Designing a nanobody against a bacterial anti-sigma regulatory factor

The target is a bacterial anti-sigma regulatory factor, and the sequence used here may be just one domain of it.

Target sequence: MKKRFNPIKDKSSLIIDTLMSSPDMPADETLRFKIRLAVEETVENVVRYAYDGGIGWLEVSTAVDTDGMTLSIELRDAGSPFNPLEREDPDISLSAEERKIGGLGIYLCKQLMDQVEYRYEDGCNILTMTKIIPGK

Starting nanobody: QVQLQESGGGLVQPGGSLRLSCAASGDISSIYFAGWYRQSPGKQRELVATIRSDGRTDHVYSVKGRFTISRENAKNAWYLQMNSLKPEDTGVYYCHAIFWSQYQSWGQGTQVTVSS

Backbone model:
């Protein structure tokens, strides 16, 4: 599945629900729960920060590999380059809300998903999350 | 490091209630993400409920409306209120936390048995 949202301001819930409605999502509720939490962290990160509160788009896609064992979720935006996988030094002047925005959502995603990767390519931030789906 | 300890498990009839507690050895305001996992017999440890530092809670579908996670910073604890318990809720329940310093801690587990 692949879909672009433009503009994305205030559309986090719509984007998240669209991703979770993908036929590529596993039926297992425990896996879906983990995937939803990871999708929430990453989509909210883009909606709030990719365009500094300005107008912008987010393209989301899902795919399952040829053996049906690996789900991939990709988030693509044209905001300023921002690698959420890089660890930020603590800034003691930041509020708790500001600190949670920095990079800890991605640390959580790394605990919930099997792989989390970032690249910047052709003017786009590209975040890819991978989850292994146990076979029947 | 902050140590976690569960309490409140036990044997209960179907339809009954239990309240699990996770006590931390230190200040839980440093916790980014806290939760409860369960391990049913013959299954992997599975995430059941989570609470974030901003108070947002999430529950797996099978327990929505029956289980409620909450936290009490003044007591360095968080809880899982389990109502309308079913035999399939039987398992070992673990509390888990991810800290702002990017480490995690687990409790040792408490047994919950729902016997028909």
């Amino acid at each position: 599945m692949k879909k672009r949202f433009n503009p994305i301001k205030d559309k986090s819930s719509l984007i998240i629900d669209t991703l979770m409605s993908s036929p590529d999502m596993p039926a297992d509720e425990t896996l879906r729960f983990k995937i939803r939490l990871a999708v929430e962290e990453t989509v909210e990160n883009v909606v709030r920060y990719a365009y500094d509160g300005g107008i912008g788009w987010l393209e989301v896609s899902t795919a399952v590999d040829t053996d049906g064992m690996t789900l991939s979720i990709e988030l693509r935006d044209a905001g300023s380059p921002f690698n959420p996988l890089e660890r930020e030094d603590p800034d003691i002047s930041l509020s708790a809300e500001e600190r949670k925005i920095g990079g800890l959502g991605i640390y959580l995603c790394k605990q919930l998903m099997d792989q989390v990767e970032y690249r910047y390519e052709d003017g786009c931030n590209i975040l890819t999350m991978t989850k292994i789906i146990p076979g029947k | 490091q902050v140590q976690l300890q569960e309490s409140g498990g036990g044997l209960v009839q179907p339809g009954g209630s239990l309240r699990l507690s996770c006590a931390a050895s230190g200040d839980i305001s440093s916790i980014y993400f806290a939760g409860w996992y369960r391990q049913s017999p013959g299954k992997q440890r599975e995430l059941v409920a989570t609470i974030r530092s901003d108070g947002r809670t999430d529950h797996v579908y099978s327990v929505k409306g029956r289980f409620t996670i909450s936290r009490e910073n003044a007591k360095n604890a968080w809880y899982l209120q389990m109502n309308s318990l079913k035999p399939e809720d039987t398992g070992v329940y673990y509390c888990h936390a991810i800290f702002w310093s990017q480490y995690q801690s687990w409790g040792q587990g408490t047994q919950v048995t729902v016997s028909s």

The site is mostly helical. One stretch of the target presents hydrophobic Phe33 and Leu37, followed by acidic Glu40, Glu41 and Glu44. Another presents Leu104, Tyr107, Leu108 and Gln111. Residues are numbered sequentially along each chain, without an antibody numbering scheme.

Each step makes one swap in the nanobody and compares the result with the parent, the best design so far. All structures and changes in binding are computed predictions, and none has been confirmed by measurement.

1. The binder's Phe33, in CDR1, rests against the target's Leu108. Would F33T make a stronger or a weaker candidate? Much weaker, the prediction says. No reliable binding pose emerges, perhaps because small, polar threonine cannot cover the leucine as a ring does.

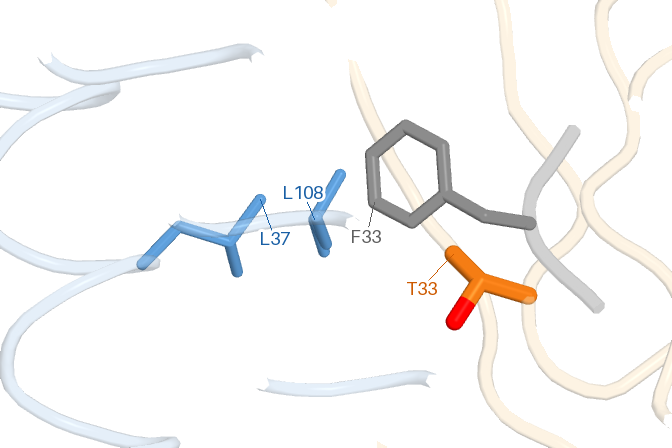
F33T beside target Leu37 and Leu108, with the old side chain gray, the new one orange and target residues blue. Only one of the repeated predictions is pictured each time, with dashes for its possible hydrogen bonds; the text follows the consensus of the predictions, so the two can differ.

2. The binder's Arg56, in CDR2, forms salt bridges with the target's Glu41 and Glu44. Would R56E compromise the hold? Yes, and severely, as modelled. The complex becomes uncertain, and the likely cause is a negative charge facing two negative partners.

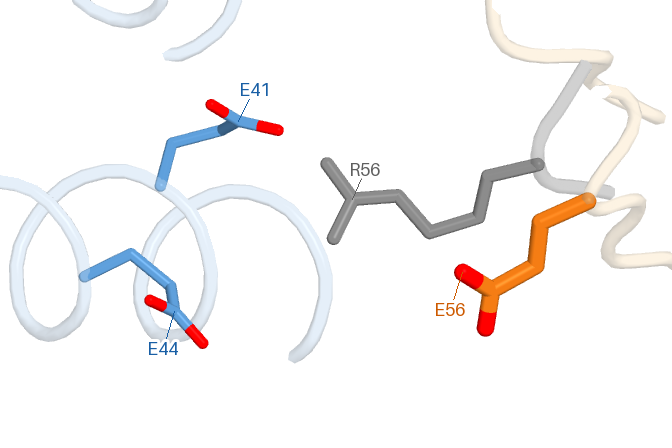
R56E with target Glu41 and Glu44.

3. The binder's Gln104, in CDR3, hydrogen-bonds to the target's Gln111. What does Q104Y do to binding strength? Predicted strength falls sharply, with no convincing placement of the nanobody. A bulky, rigid tyrosine probably cannot reproduce the pairing of two amides.

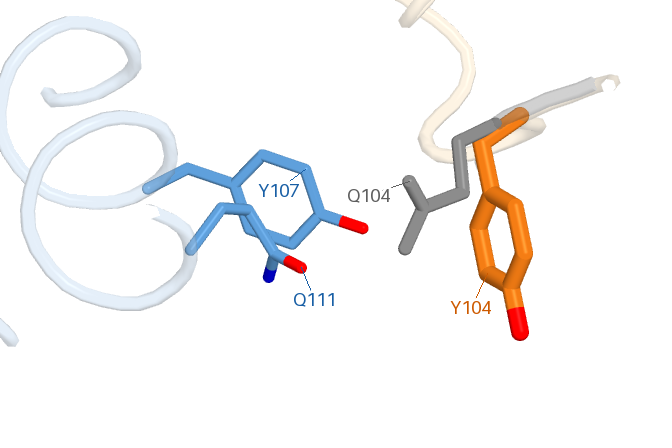
Q104Y laid onto the parent's pose, near target Tyr107 and Gln111.

4. Take the same glutamine, still paired with the target's Gln111. Is Q104R a stronger or a weaker candidate? Far weaker, by prediction, and its pose is unresolved. Arginine can donate hydrogen bonds, but it is longer and charged, so this spot may need glutamine's size and neutrality.

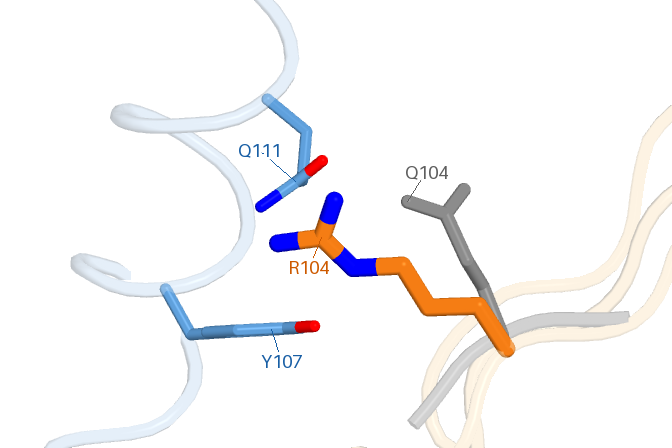
Q104R laid onto the parent's pose, near target Tyr107 and Gln111.

5. The binder's Trp100, in CDR3, lies against the target's Arg99, Lys100 and Leu104. Would W100R loosen the grip? Unlikely; it is expected to tighten, and this variant becomes the parent. Arg100 keeps only the Leu104 contact. Elsewhere, the binder's Ile98 trades target Gln111 for Leu108, and its Arg56 loses the bridge to Glu41. The contacts do not clearly explain the gain, though arginine's aliphatic stem may be enough to cover Leu104.

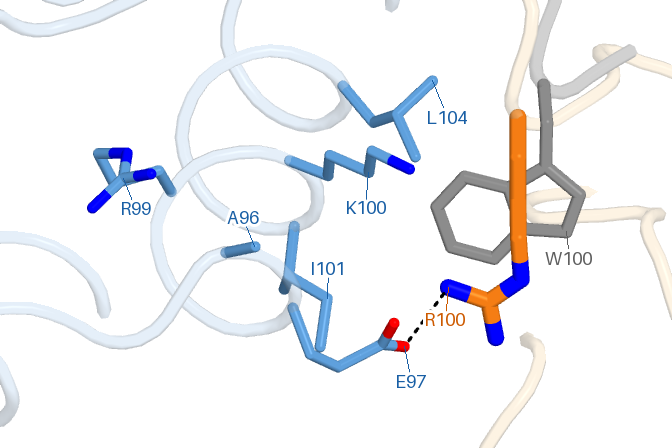
W100R with target Ala96, Glu97, Arg99, Lys100, Ile101 and Leu104.

6. The binder's Arg56 now bridges only to the target's Glu44. How does R56V affect binding? Computed strength drops steeply, and no dependable pose is found. Valine has neither the reach nor the charge, which suggests that the remaining bridge matters.

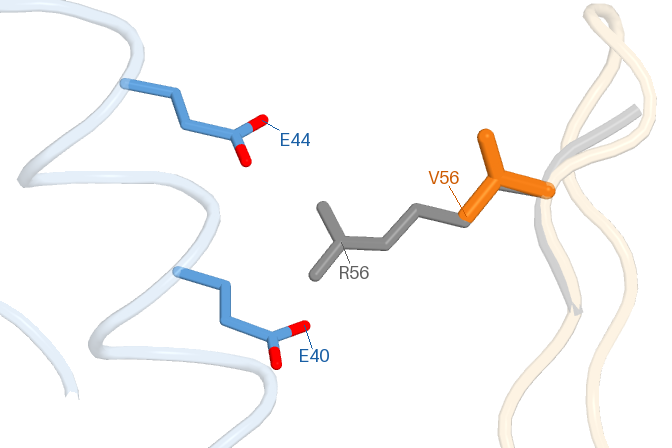
R56V laid onto the parent's pose, near target Glu40 and Glu44.

7. The binder's Tyr32, in CDR1, hydrogen-bonds to the target's Glu41 and nestles against Leu104, Gly105 and Leu108. Would Y32W be stronger or weaker? Much weaker, it seems from the prediction, which settles on no clear arrangement. Tryptophan lacks the hydroxyl and may be too wide to sit so near the helix backbone.

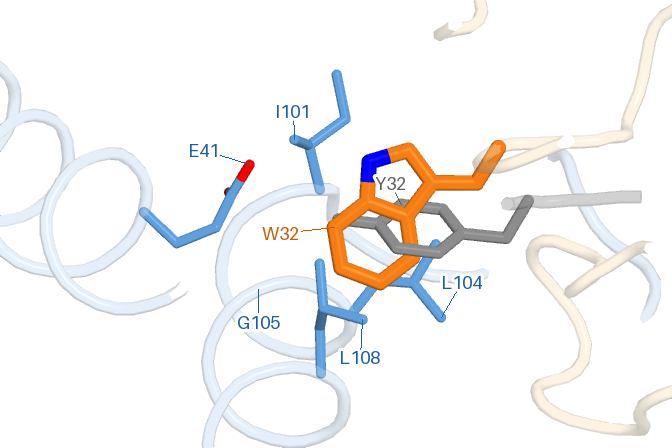
Y32W with target Glu41, Ile101, Leu104, Gly105 and Leu108.

8. Return to the binder's Phe33, which covers the target's Leu108. Would F33A compromise the hold? Yes, a large loss is predicted, and the docking is left in doubt. Alanine fails without adding polarity, so the missing hydrophobic bulk probably accounts for both swaps here.

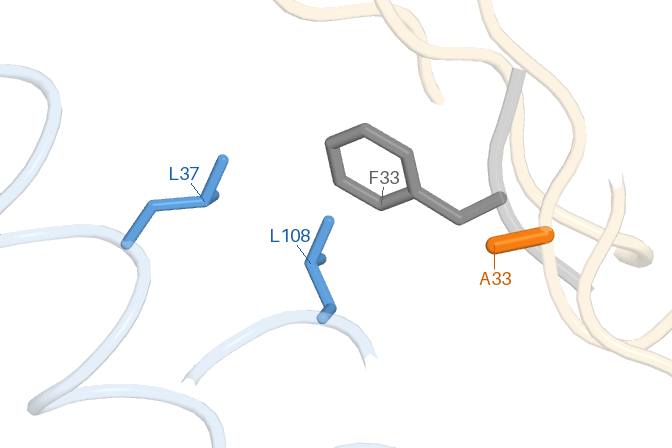
F33A with target Leu37 and Leu108.

9. The binder's Arg52, in CDR2, makes salt bridges with the target's Glu40 and Glu41 and also leans on Glu41. What is the impact of R52I? Modelled binding weakens greatly, with no trustworthy pose. Isoleucine presumably leaves both carboxylates facing a greasy side chain that cannot balance their charge.

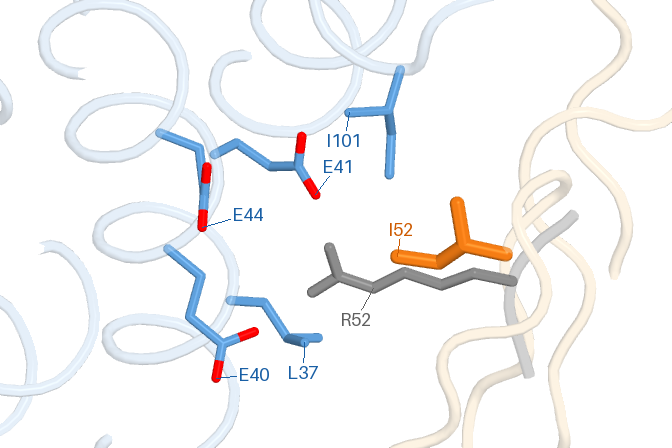
R52I with target Leu37, Glu40, Glu41, Glu44 and Ile101.

10. The binder's Ile98, in CDR3, sits against the target's Tyr107 and Leu108. Does I98A give a stronger or a weaker candidate? A far weaker one is predicted, and its position on the target is unclear. Trimming to a methyl group likely opens a gap in the hydrophobic contact.

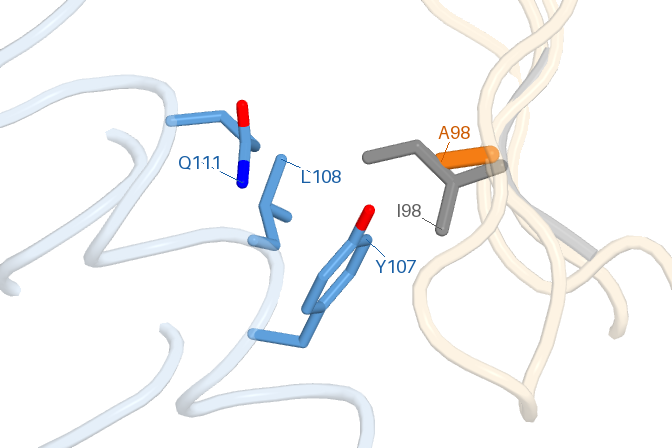
I98A laid onto the parent's pose, near target Tyr107, Leu108 and Gln111.

11. The binder's Thr50, in CDR2, only grazes the target's Phe33 and Leu37. Would T50L harm the hold? Yes, the modelled hold weakens. Leu50 reaches target Leu108 and the pose shifts. The binder's Phe33 gains contacts with Glu41 and Gly105, and its Gln102 gains a hydrogen bond to Tyr107. But its Tyr32 loses both the Glu41 bond and the Leu108 contact, and its Gln104 lets go of Gln111. The added bulk seems to displace more than it contributes.

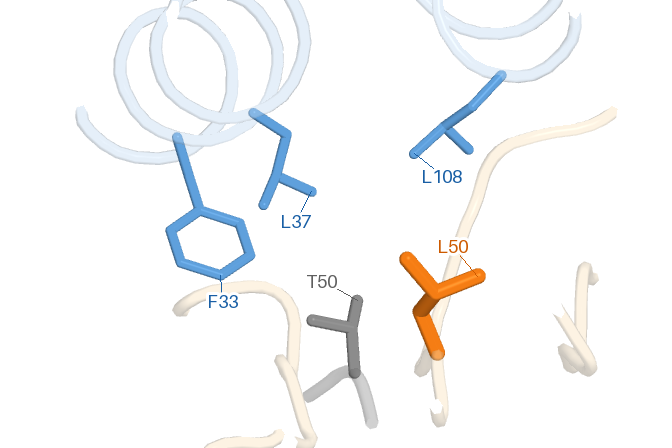
T50L with target Phe33, Leu37 and Leu108.

12. The binder's Gln102, in CDR3, touches the target's Tyr107 and makes a backbone hydrogen bond to it. What happens to binding with Q102W? Predicted strength falls a long way, and no credible complex forms. The double ring may be too large for the space beside Tyr107.

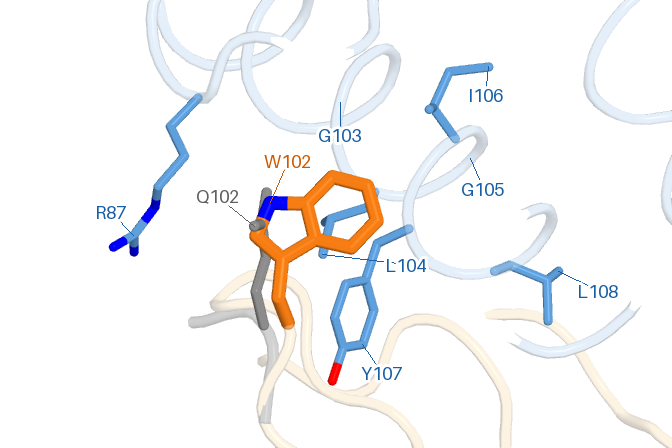
Q102W laid onto the parent's pose, near target Arg87 and the stretch from Gly103 to Leu108.

13. Consider again the binder's Thr50, at the fringe of the target's Phe33 and Leu37. Is T50S stronger or weaker? Weaker, as computed. Serine skims the same two residues, and the binder's Tyr61 picks up target Glu29, so the contacts do not explain the loss. Threonine's branched shape may help support its neighbours.

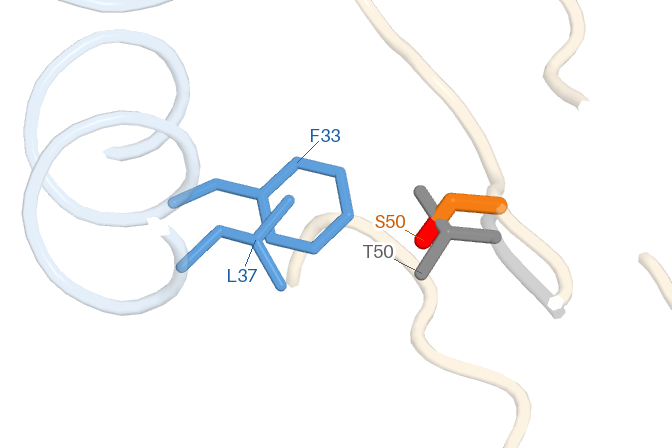
T50S with target Phe33 and Leu37.

14. The binder's Gln102 still meets the target's Tyr107, with its backbone hydrogen bond in place. Would Q102F compromise the hold? Unlikely; a firmer hold is predicted, and this becomes the parent. The hydrogen bond goes, but Phe102 contacts target Lys100, Gly103, Leu104 and Tyr107, while the binder's Tyr61 meets Glu29. A single nonpolar ring apparently fills a space that glutamine underuses and tryptophan overfills.

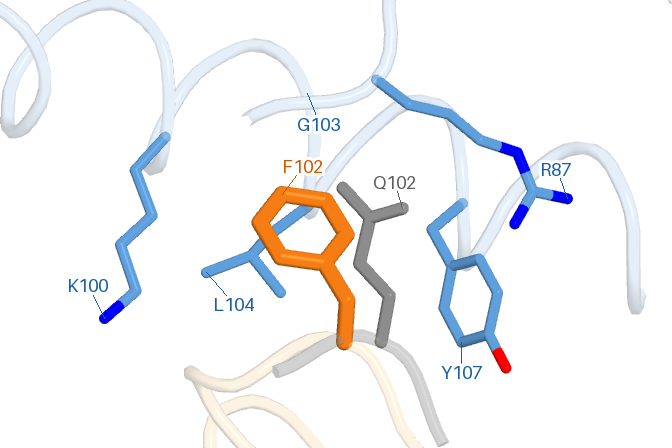
Q102F with target Arg87, Lys100, Gly103, Leu104 and Tyr107.

15. The binder's Tyr32 bonds to the target's Glu41 and lies against Leu104 and Gly105. How does Y32R change binding strength? A large decrease is expected, with no well-defined pose. Arginine could in principle pair with the glutamate, but like tryptophan it probably misses tyrosine's combination of a snug ring and a well-placed hydroxyl.

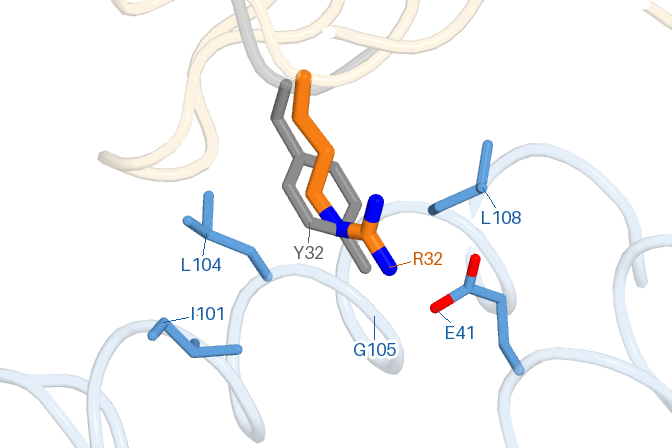
Y32R laid onto the parent's pose, near target Glu41, Ile101, Leu104, Gly105 and Leu108.

16. The binder's Arg56 retains its salt bridge to the target's Glu44. Would R56W be a stronger or a weaker candidate? Much weaker in the model, which cannot place it with confidence. Acidic, small hydrophobic and aromatic replacements have all fared badly, pointing to the positive charge they lack.

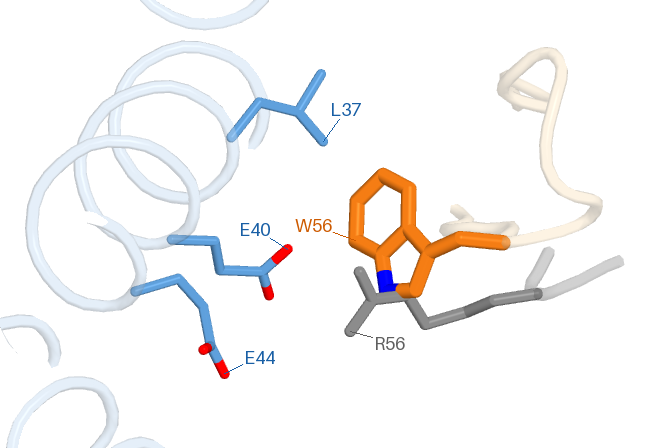
R56W with target Leu37, Glu40 and Glu44.

17. The binder's Arg52 pairs with the target's Glu40 and Glu41. Would R52K weaken the grip? Unlikely; the predicted grip improves, and the swap is kept. Lys52 preserves both bridges. The binder's Thr50 now presses on target Phe33, although its Asp58 loses Leu37 and its Arg56 nears the like-charged Arg48. Lysine supplies the charge that isoleucine could not, and its slimmer tip may fit better than arginine's.

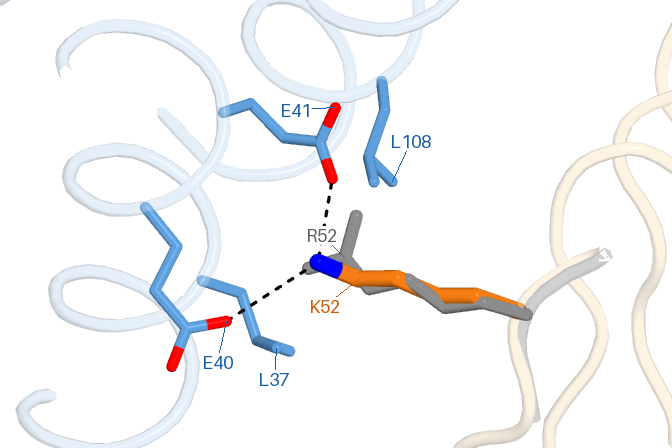
R52K with target Leu37, Glu40, Glu41 and Leu108.

18. In this parent, the binder's Phe102 contacts the target's Arg87, Gly103, Leu104 and Tyr107. What is the effect of F102H? Computed binding declines sharply, and the pose becomes unreliable. Histidine is smaller and more polar, so being aromatic is probably not enough here.

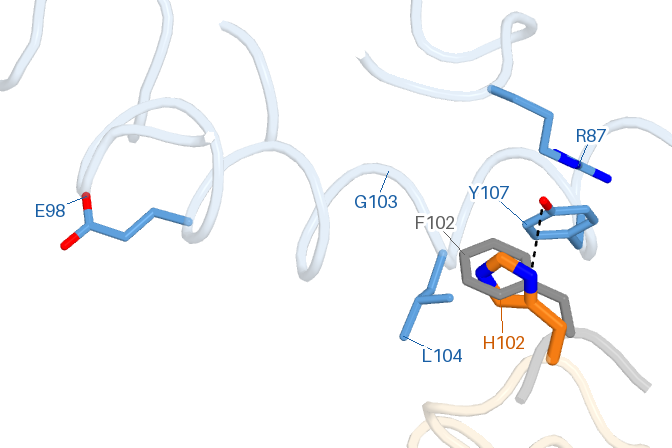
F102H with target Arg87, Glu98, Gly103, Leu104 and Tyr107.

The best design overall carries W100R, Q102F and R52K. It is predicted to bind far better than the starting nanobody, though its modelled interface is only moderately certain.

Final nanobody: QVQLQESGGGLVQPGGSLRLSCAASGDISSIYFAGWYRQSPGKQRELVATIKSDGRTDHVYSVKGRFTISRENAKNAWYLQMNSLKPEDTGVYYCHAIFRSFYQSWGQGTQVTVSS

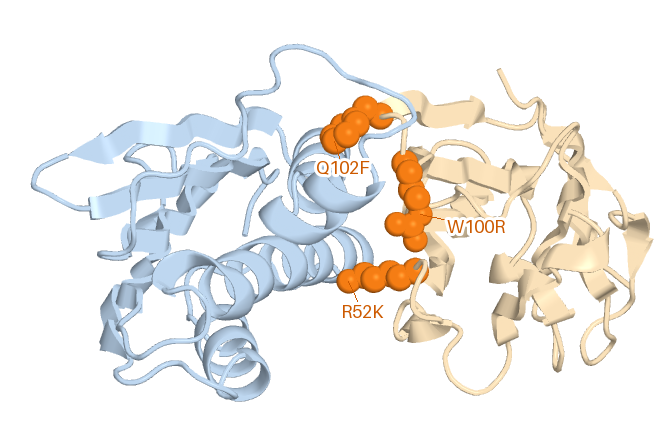
The whole final complex, with the target pale blue, the binder pale orange and side chains that differ from the start as orange spheres.

So what does this target want from a binder? At its acidic patch, the predictions favor positive charge: lysine at binder position 52, facing Glu40 and Glu41, and arginine at 56, facing Glu44. Along the target's Gly103 to Leu108 stretch, they favor closely fitted packing from the binder's Tyr32, Phe33, Ile98 and Phe102, with Tyr32 also bonding to Glu41. Arginine is preferred to tryptophan at binder position 100, glutamine at 104 suits the target's Gln111, and threonine at 50 does better than leucine or serine. The binder's framework residues Leu47 and Val60 also cover the target's Phe33, though no step tests them.

The predictions argue against removing the positive charge at binder positions 52 or 56, shrinking 33 or 98, and putting longer or bulkier side chains at 32 or 104. At 102 they favor phenylalanine's single nonpolar ring over a larger or more polar one.